Recognition of a YolD-like protein by a nanobody

The surface covered by the nanobody combined an acidic helical face with a neighboring, largely nonpolar patch built from strands, a loop and a further helical segment. It belonged to a YolD-like family protein from Paenibacillus macquariensis, represented here by what may be a single domain. All structures and binding changes below were predicted by a computational model, and none was measured.

Target sequence: MNAVPKPSGKKSTVSRPKRDDFELEELAEKIGEAKESSKRLRFVVWRNNDLIEGIVTELEPATQRVHIQTRDNGLLKILFIDILRADNIE

Starting nanobody: QVQLVESGGGLVQAGGSLRLSCAASGFTTRLYIMWWYRQAPGKEREWVAAILLVGNETWYADSVKGRFTISRDNAKNTVYLQMNSLKPEDTAVYYCNVRNLASVSDEDQYWGQGTQVTVSA

The two are predicted to dock like this:
């Protein structure tokens, strides 16, 4: 096993949450502004239970990835659509 | 349906300038990256410049940095490629392309028919 049954169906917790175009446009604008100002943000990423905090260093158009430099010295490259939310940090 | 029409190509001597236009219609969102690609005979199609329609980000291939400038006019739904200091190696058919940020599928990608740029020595 198959000791743990998998979720099934297109509306399971495994599916990426849907966002309308307005929500996605606002997300894109926030990420772009944070890159321009080197502002540190907190990211919620689909299928990642850890909070990701870091500075947006690059937007890579060919791969549609946002590059996030984190405090733990890791550079993360995350697909834009997988970023569910980006929050300000105090 | 998204449609793209390029214009502004032509014949120019090395060192000269051209300005390409890409008129877009049918956008339902601004979640697009608009690209200029080029393809010379016998070569693979390559990107040369890109612009994010949400925000102010632009990108350039190393081969065109400092010579080409991408810009947009949102009121006209038009993206421009200003090409200065043209070289014979810039000779190609130039294509406008859009790709949706919210999609990982090639199905949400649209191409124009291209405009010829020829740079003579």
């Amino acid at each position: 096993m198959n000791a743990v049954p998998k979720p099934s169906g297109k509306k399971s917790t495994v599916s990426r949450p849907k966002r309308d175009d307005f929500e996605l446009e606002e997300l894109a604008e926030k990420i772009g502004e944070a890159k321009e100002s080197s502002k540190r943000l907190r990211f919620v990423v689909w299928r990642n239970n850890d909070l990701i905090e870091g500075i947006v260093t690059e937007l890579e158009p060919a791969t549609q990835r946002v590059h996030i430099q984190t405090r733990d010295n890791g550079l993360l490259k995350i697909l834009f659509i997988d970023i569910l939310r980006a929050d300000n940090i105090e | 349906q998204v449609q793209l029409v390029e214009s502004g190509g032509g014949l120019v001597q090395a060192g000269g300038s051209l300005r390409l236009s890409c008129a877009a219609s049918g956008f339902t969102t601004r979640l697009y990256i608009m690209w200029w690609y080029r393809q010379a005979p016998g070569k693979e199609r390559e990107w040369v410049a890109a612009i994010l329609l949400v925000g102010n980000e632009t990108w350039y291939a190393d081969s065109v940095k400092g010579r080409f400038t991408i810009s947009r006019d949102n009121a006209k739904n038009t993206v421009y490629l200003q090409m200065n200091s043209l070289k014979p190696e810039d000779t190609a058919v130039y294509y406008c392309n859009v790709r949706n940020l919210a999609s990982v599928s090639d199905e949400d990608q649209y191409w124009g028919q291209g405009t010829q740029v020829t740079v003579s020595a």

Residues are numbered sequentially along each chain, without an antibody numbering scheme. In the starting complex, the binder's CDR1 residues Thr29, Arg30 and Leu31 lay against target Asp21, Leu24 and Glu25, while its Ile33 and Trp35 covered the target loop at Pro61 and Ala62. CDR2 reached target Ala28, Glu29, Lys35, Leu59 and Pro61, and CDR3 met target Gln64, Leu79 and Phe80. Each mutant was made from the best binder so far, called the incumbent, and compared with it.

1. The S103K, V104L mutant was predicted to bind more tightly than the starting design. In CDR3, Lys103 kept the backbone hydrogen bond that serine had made to target Gln64, and Leu104 rested on target Leu79 as valine had. Binder Leu101 gained contact with target Leu59 and Gln64, while binder Val54 left target Ala28. The loop may have seated better, but neither mutation could be credited alone. Both were carried forward.

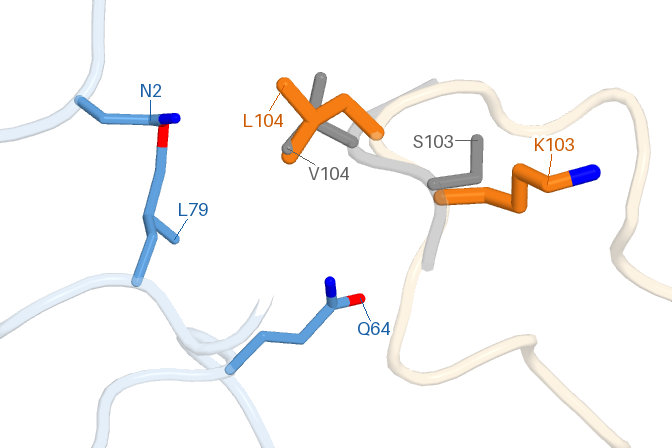
S103K and V104L with target Gln64 and Leu79, showing old side chains in gray, new ones in orange and target residues in blue. Throughout, dashed lines are the polar contacts of just the one model drawn; the discussion ignores those that don't recur across predictions.

2. Grafting N100H onto the incumbent loosened its predicted grip. Asn100 in CDR3 had only grazed target Gln64, whereas His100 formed a backbone hydrogen bond to it. Small contacts appeared elsewhere, including binder Ala102 against target Ile81, but binder Leu101 no longer nestled against target Leu59 and Gln64. The bulkier ring may have shifted the loop unhelpfully, and Asn100 stayed.

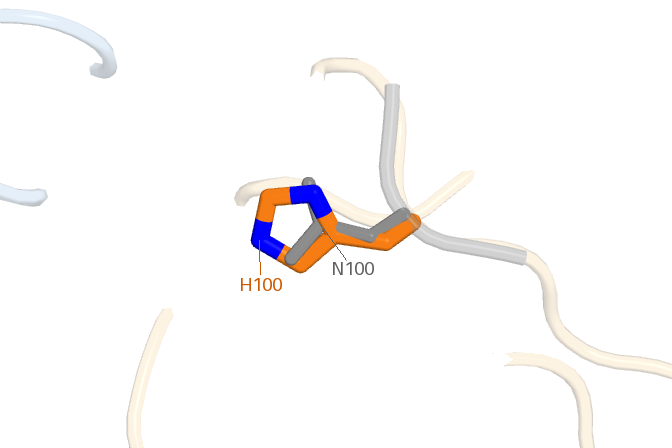
Close-up of N100H, with no target residue near enough to be drawn.

3. The effect of R30K with L31F was computed to be strongly unfavorable. In CDR1, Arg30 had held target Glu25 through a salt bridge, a backbone hydrogen bond and close packing, while Leu31 had fitted against target Asp21, Leu24 and Glu25. The mutant could not be placed reliably on the target. Lysine preserves charge but lacks arginine's broad guanidinium group, and phenylalanine is larger and flatter than leucine, so either could have spoiled the fit.

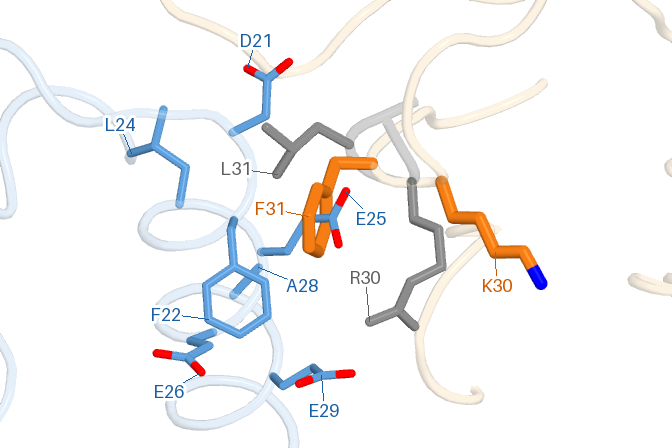
R30K and L31F laid onto the incumbent's pose, near target Asp21, Leu24, Glu25 and Glu29.

4. Set against the incumbent, the R30V mutant was expected to bind far more weakly. No trustworthy binding mode emerged. Valine is short and uncharged, and cannot reproduce the salt bridge from binder Arg30 to target Glu25. Because this mutation came alone, it showed that the modelled complex depended on the arginine, probably for both its charge and its reach.

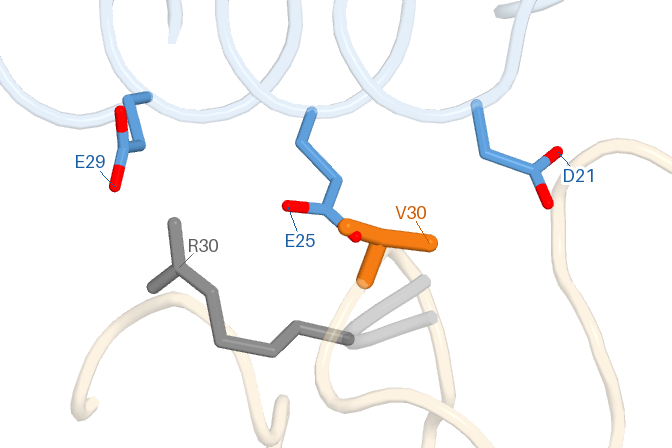
R30V superimposed on the incumbent's pose, with target Asp21, Glu25 and Glu29.

5. Introducing L31S and L101I greatly weakened the modelled hold on the target. The position of the bound nanobody became uncertain. Serine would remove most of the nonpolar surface that binder Leu31 offered to target Leu24 and its neighbors. Isoleucine would move a branch closer to the CDR3 backbone, where Leu101 had touched target Leu59, Gln64 and Phe80. The two effects could not be separated.

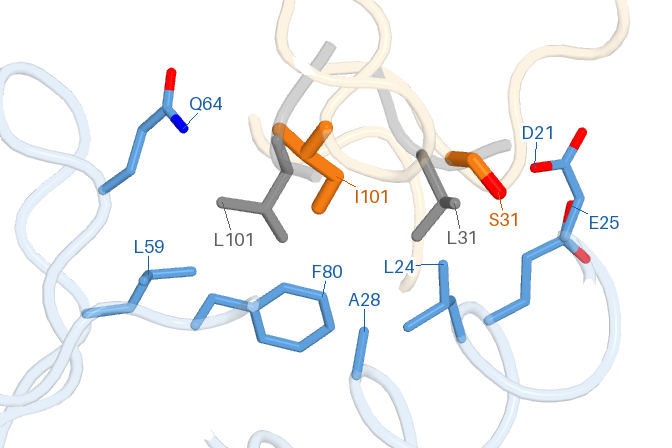
L31S and L101I laid onto the incumbent's pose, with target Leu24, Glu25, Leu59, Gln64 and Phe80.

6. For R30W with L104F, the predicted effect on binding was highly unfavorable. Again the complex had no dependable arrangement. Tryptophan offers bulk but no positive charge for target Glu25, and the earlier valine result suggested that losing binder Arg30 could suffice to explain the decline. Little could therefore be concluded about a phenylalanine in place of the CDR3 leucine beside target Leu79.

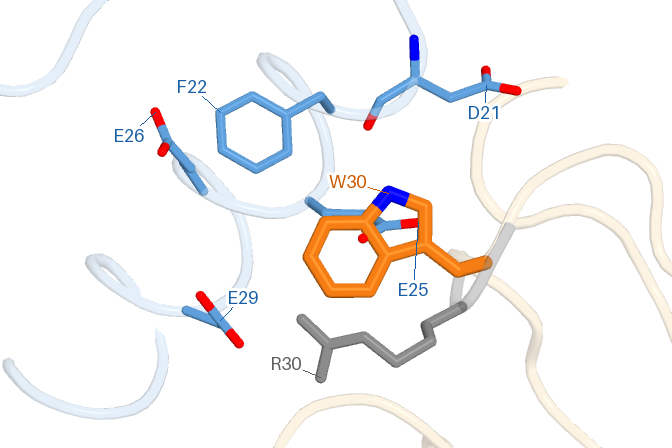
R30W overlaid on the incumbent's pose, near target Asp21, Glu25 and Glu29.

7. Compared with the incumbent, the L52R mutant was predicted to be a much weaker binder. Leu52 in CDR2 had made only glancing contact with target Leu59, yet its replacement left the docking unresolved. So small a contact did not explain the loss. A long, charged side chain may have been hard to accommodate beside a nonpolar target residue, or the leucine may have supported its own loop.

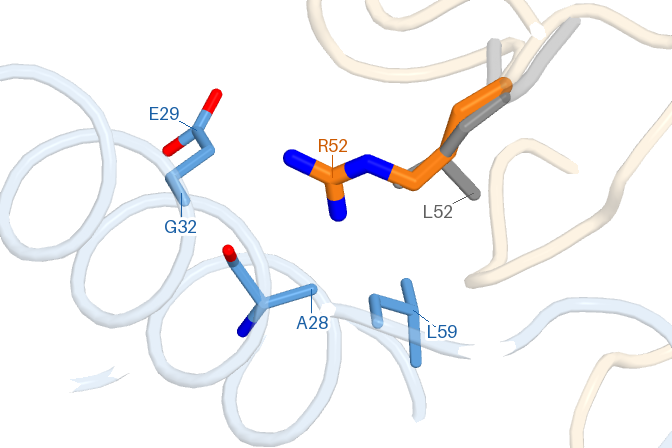
L52R placed on the incumbent's pose, with target Ala28, Glu29, Gly32 and Leu59.

8. Grafting on L101V left the predicted grip about the same. The shorter CDR3 side chain still touched target Phe80, but the residue gave up its packing with target Leu59 and Gln64 and its backbone hydrogen bond to the latter. Binder Asn100 took over that bond, and binder Glu57 reached target Leu59, which may have compensated. The incumbent kept its leucine.

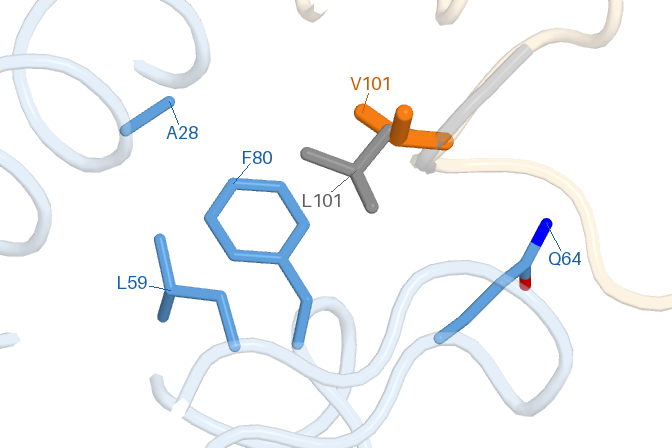
L101V with target Ala28, Leu59, Gln64 and Phe80.

9. The computed effect of N56G was favorable for binding. Neither asparagine nor glycine at this CDR2 position made a persistent contact with the target, so contacts did not account for the gain. Glycine permits backbone angles that are costly for other residues and may have eased the turn of the loop. This mutant became the incumbent.

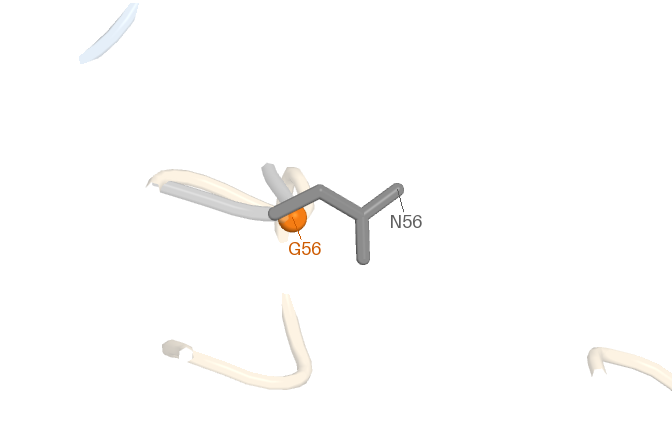
Close-up of N56G, where no target residue lies close enough to appear.

10. The L31N, E57D mutant was expected to bind far more weakly than the incumbent. It adopted no convincing position on the target. Asparagine put a polar amide where binder Leu31 had met target Asp21, Leu24 and Glu25. Aspartate kept the charge of Glu57 in CDR2 but shortened its reach toward its salt-bridge partner, target Lys35. Either loss might have mattered.

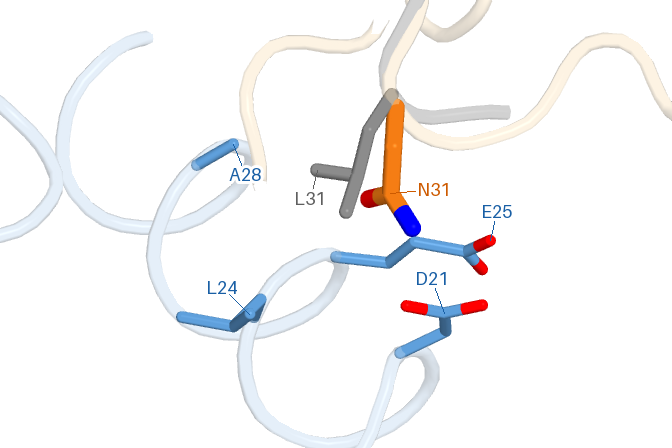
L31N laid onto the incumbent's pose, with target Asp21, Leu24, Glu25 and Ala28.

11. Adding N100H and L104I loosened the predicted grip considerably. As before, binder His100 gained a backbone hydrogen bond to target Gln64 while binder Leu101 lost its packing with target Leu59 and Gln64. Leu104 had by now only brushed target Arg16, Leu79 and Ile81, and isoleucine lay just as lightly against target Gln64 and Leu79. The decline exceeded that of N100H alone, hinting at an added cost from isoleucine, although the incumbent had changed in between.

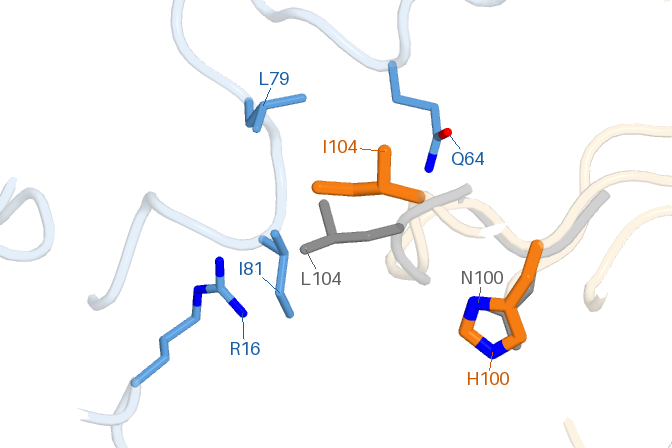
N100H and L104I with target Arg16, Gln64, Leu79 and Ile81.

12. The pairing of T28A and L31F was modelled as strongly unfavorable for binding. No reliable complex was obtained. Thr28 in CDR1 had scarcely reached target Asp21, whereas Leu31 sat closely against the helix. Since both mutants containing Phe31 fared badly, an ill-fitting aromatic ring was the likelier cause, though that mutation was never examined alone.

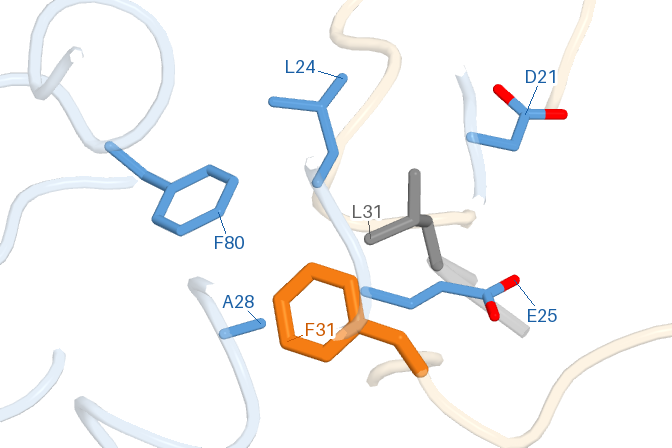
L31F with target Asp21, Leu24, Glu25, Ala28 and Phe80.

13. The T28H mutant and the incumbent were predicted to bind about equally well. Histidine, like threonine, only skimmed target Asp21. This CDR1 position appeared to lie at the rim of the interface, where a larger side chain found room but little to hold. Thr28 was retained.

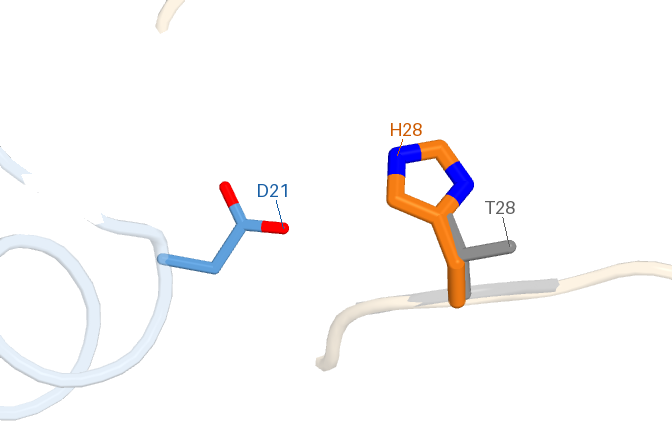
T28H beside target Asp21.

14. Grafting R99K onto the incumbent left its computed grip essentially unchanged. Arg99 in CDR3 had donated a hydrogen bond to the backbone of target Ala62, and lysine bonded to target Gln64 instead. One long, cationic donor apparently served as well as the other, and the mutation was not adopted.

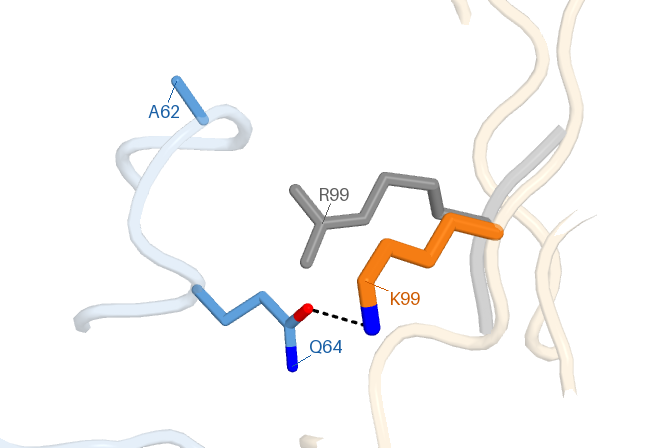
R99K with target Ala62 and Gln64.

15. The predicted effect of G55L was favorable. Gly55 in CDR2 had made no lasting contact, but leucine settled against Glu29 and Gly32 of the target helix. A helical glycine leaves a shallow hollow that a nonpolar side chain can cover. That gain seemingly outweighed the loss of packing between binder Leu31, Glu57 and Leu101 and target Asp21, Lys35 and Leu59, respectively. Leu55 was carried forward.

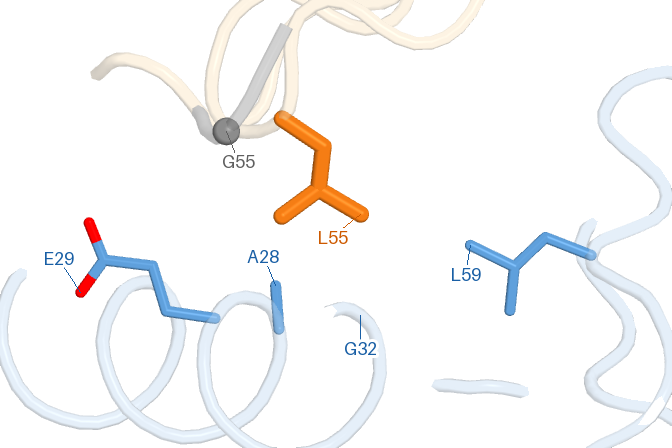
G55L with target Ala28, Glu29, Gly32 and Leu59.

16. Relative to the incumbent, the L101M mutant was expected to bind about the same. In CDR3, methionine kept the backbone hydrogen bond to target Gln64 and the contact with target Phe80, losing only the packing against Gln64. Together with the valine result, this suggested that the aromatic ring accepted several nonpolar partners. Leu101 remained.

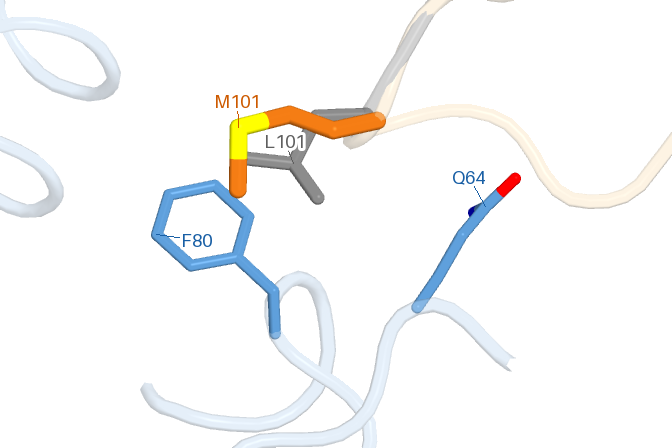
L101M with target Gln64 and Phe80.

17. Introducing A102L weakened the modelled hold on the target. Ala102 in CDR3 had lain just within reach of target Leu24, Phe80 and Ile81, and leucine pressed against all of them. The added nonpolar contact looked suitable and did not explain the decline. The larger side chain may have crowded the space or strained the loop, and alanine was kept.

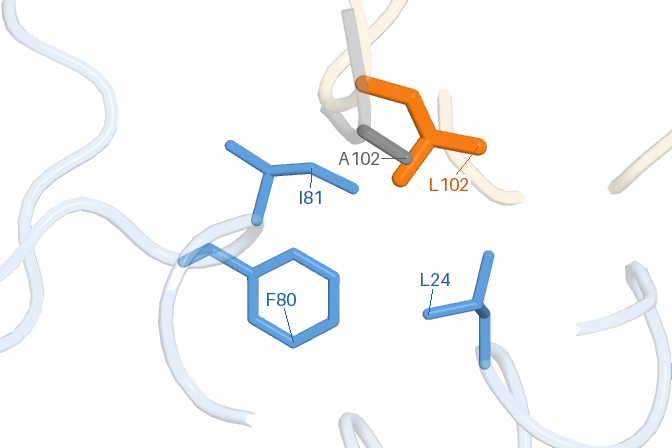
A102L with target Leu24, Phe80 and Ile81.

18. The computed effect of W59F was unfavorable for binding. Phenylalanine in CDR2 still covered target Leu59 and Pro61, but it lacked the indole NH with which tryptophan had hydrogen-bonded to the backbone of target Leu59. Binder Leu31 and Val54 regained contact with target Asp21 and Ala28, evidently without making up the difference. The lost bond, perhaps with the smaller ring, was the probable cause, and Trp59 stayed.

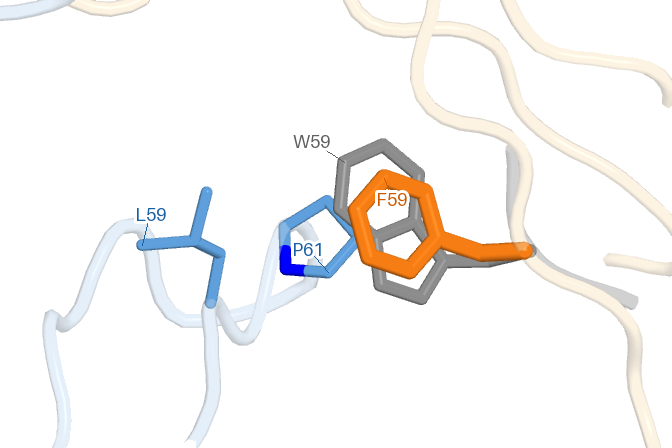
W59F with target Leu59 and Pro61.

The best design overall was the incumbent established by mutant 15, carrying G55L, N56G, S103K and V104L. It was predicted to bind far better than the starting nanobody, and its interface was modelled with confidence.

Final nanobody: QVQLVESGGGLVQAGGSLRLSCAASGFTTRLYIMWWYRQAPGKEREWVAAILLVLGETWYADSVKGRFTISRDNAKNTVYLQMNSLKPEDTAVYYCNVRNLAKLSDEDQYWGQGTQVTVSA

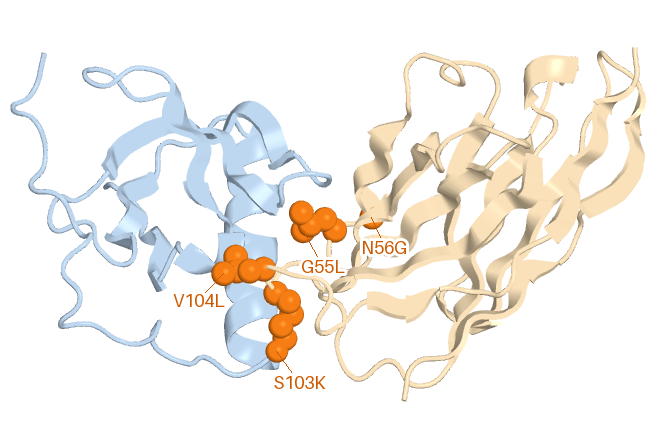
The final complex, with the target in pale blue, the binder in pale orange and side chains that differ from the start as orange spheres.

Along the target's acidic helix, the predictions favored arginine at binder position 30, which in the final complex formed salt bridges to target Glu25 and Glu29. They also favored keeping Leu31 against target Leu24 and Glu25, although it was only ever changed alongside another residue. In CDR2 they preferred leucine at 55 over target Gly32, glycine at 56, and tryptophan at 59, which combined nonpolar cover with a bond to the target backbone. Binder Thr29, Ile33, Trp35, Val54 and Glu57 also carried the interface, but their requirements were not tested individually.

In CDR3, the predictions favored a small residue at 102 and the pairing of Lys103 with Leu104, which met target Gln64, Leu79 and Ile81. They allowed leucine, valine or methionine at 101 against target Phe80, arginine or lysine at 99, and threonine or histidine at CDR1 position 28. They weighed against replacing Arg30, putting polar or aromatic residues at 31, introducing arginine at 52 or histidine at 100, enlarging Ala102 to leucine, and giving up the hydrogen-bonding ring of Trp59.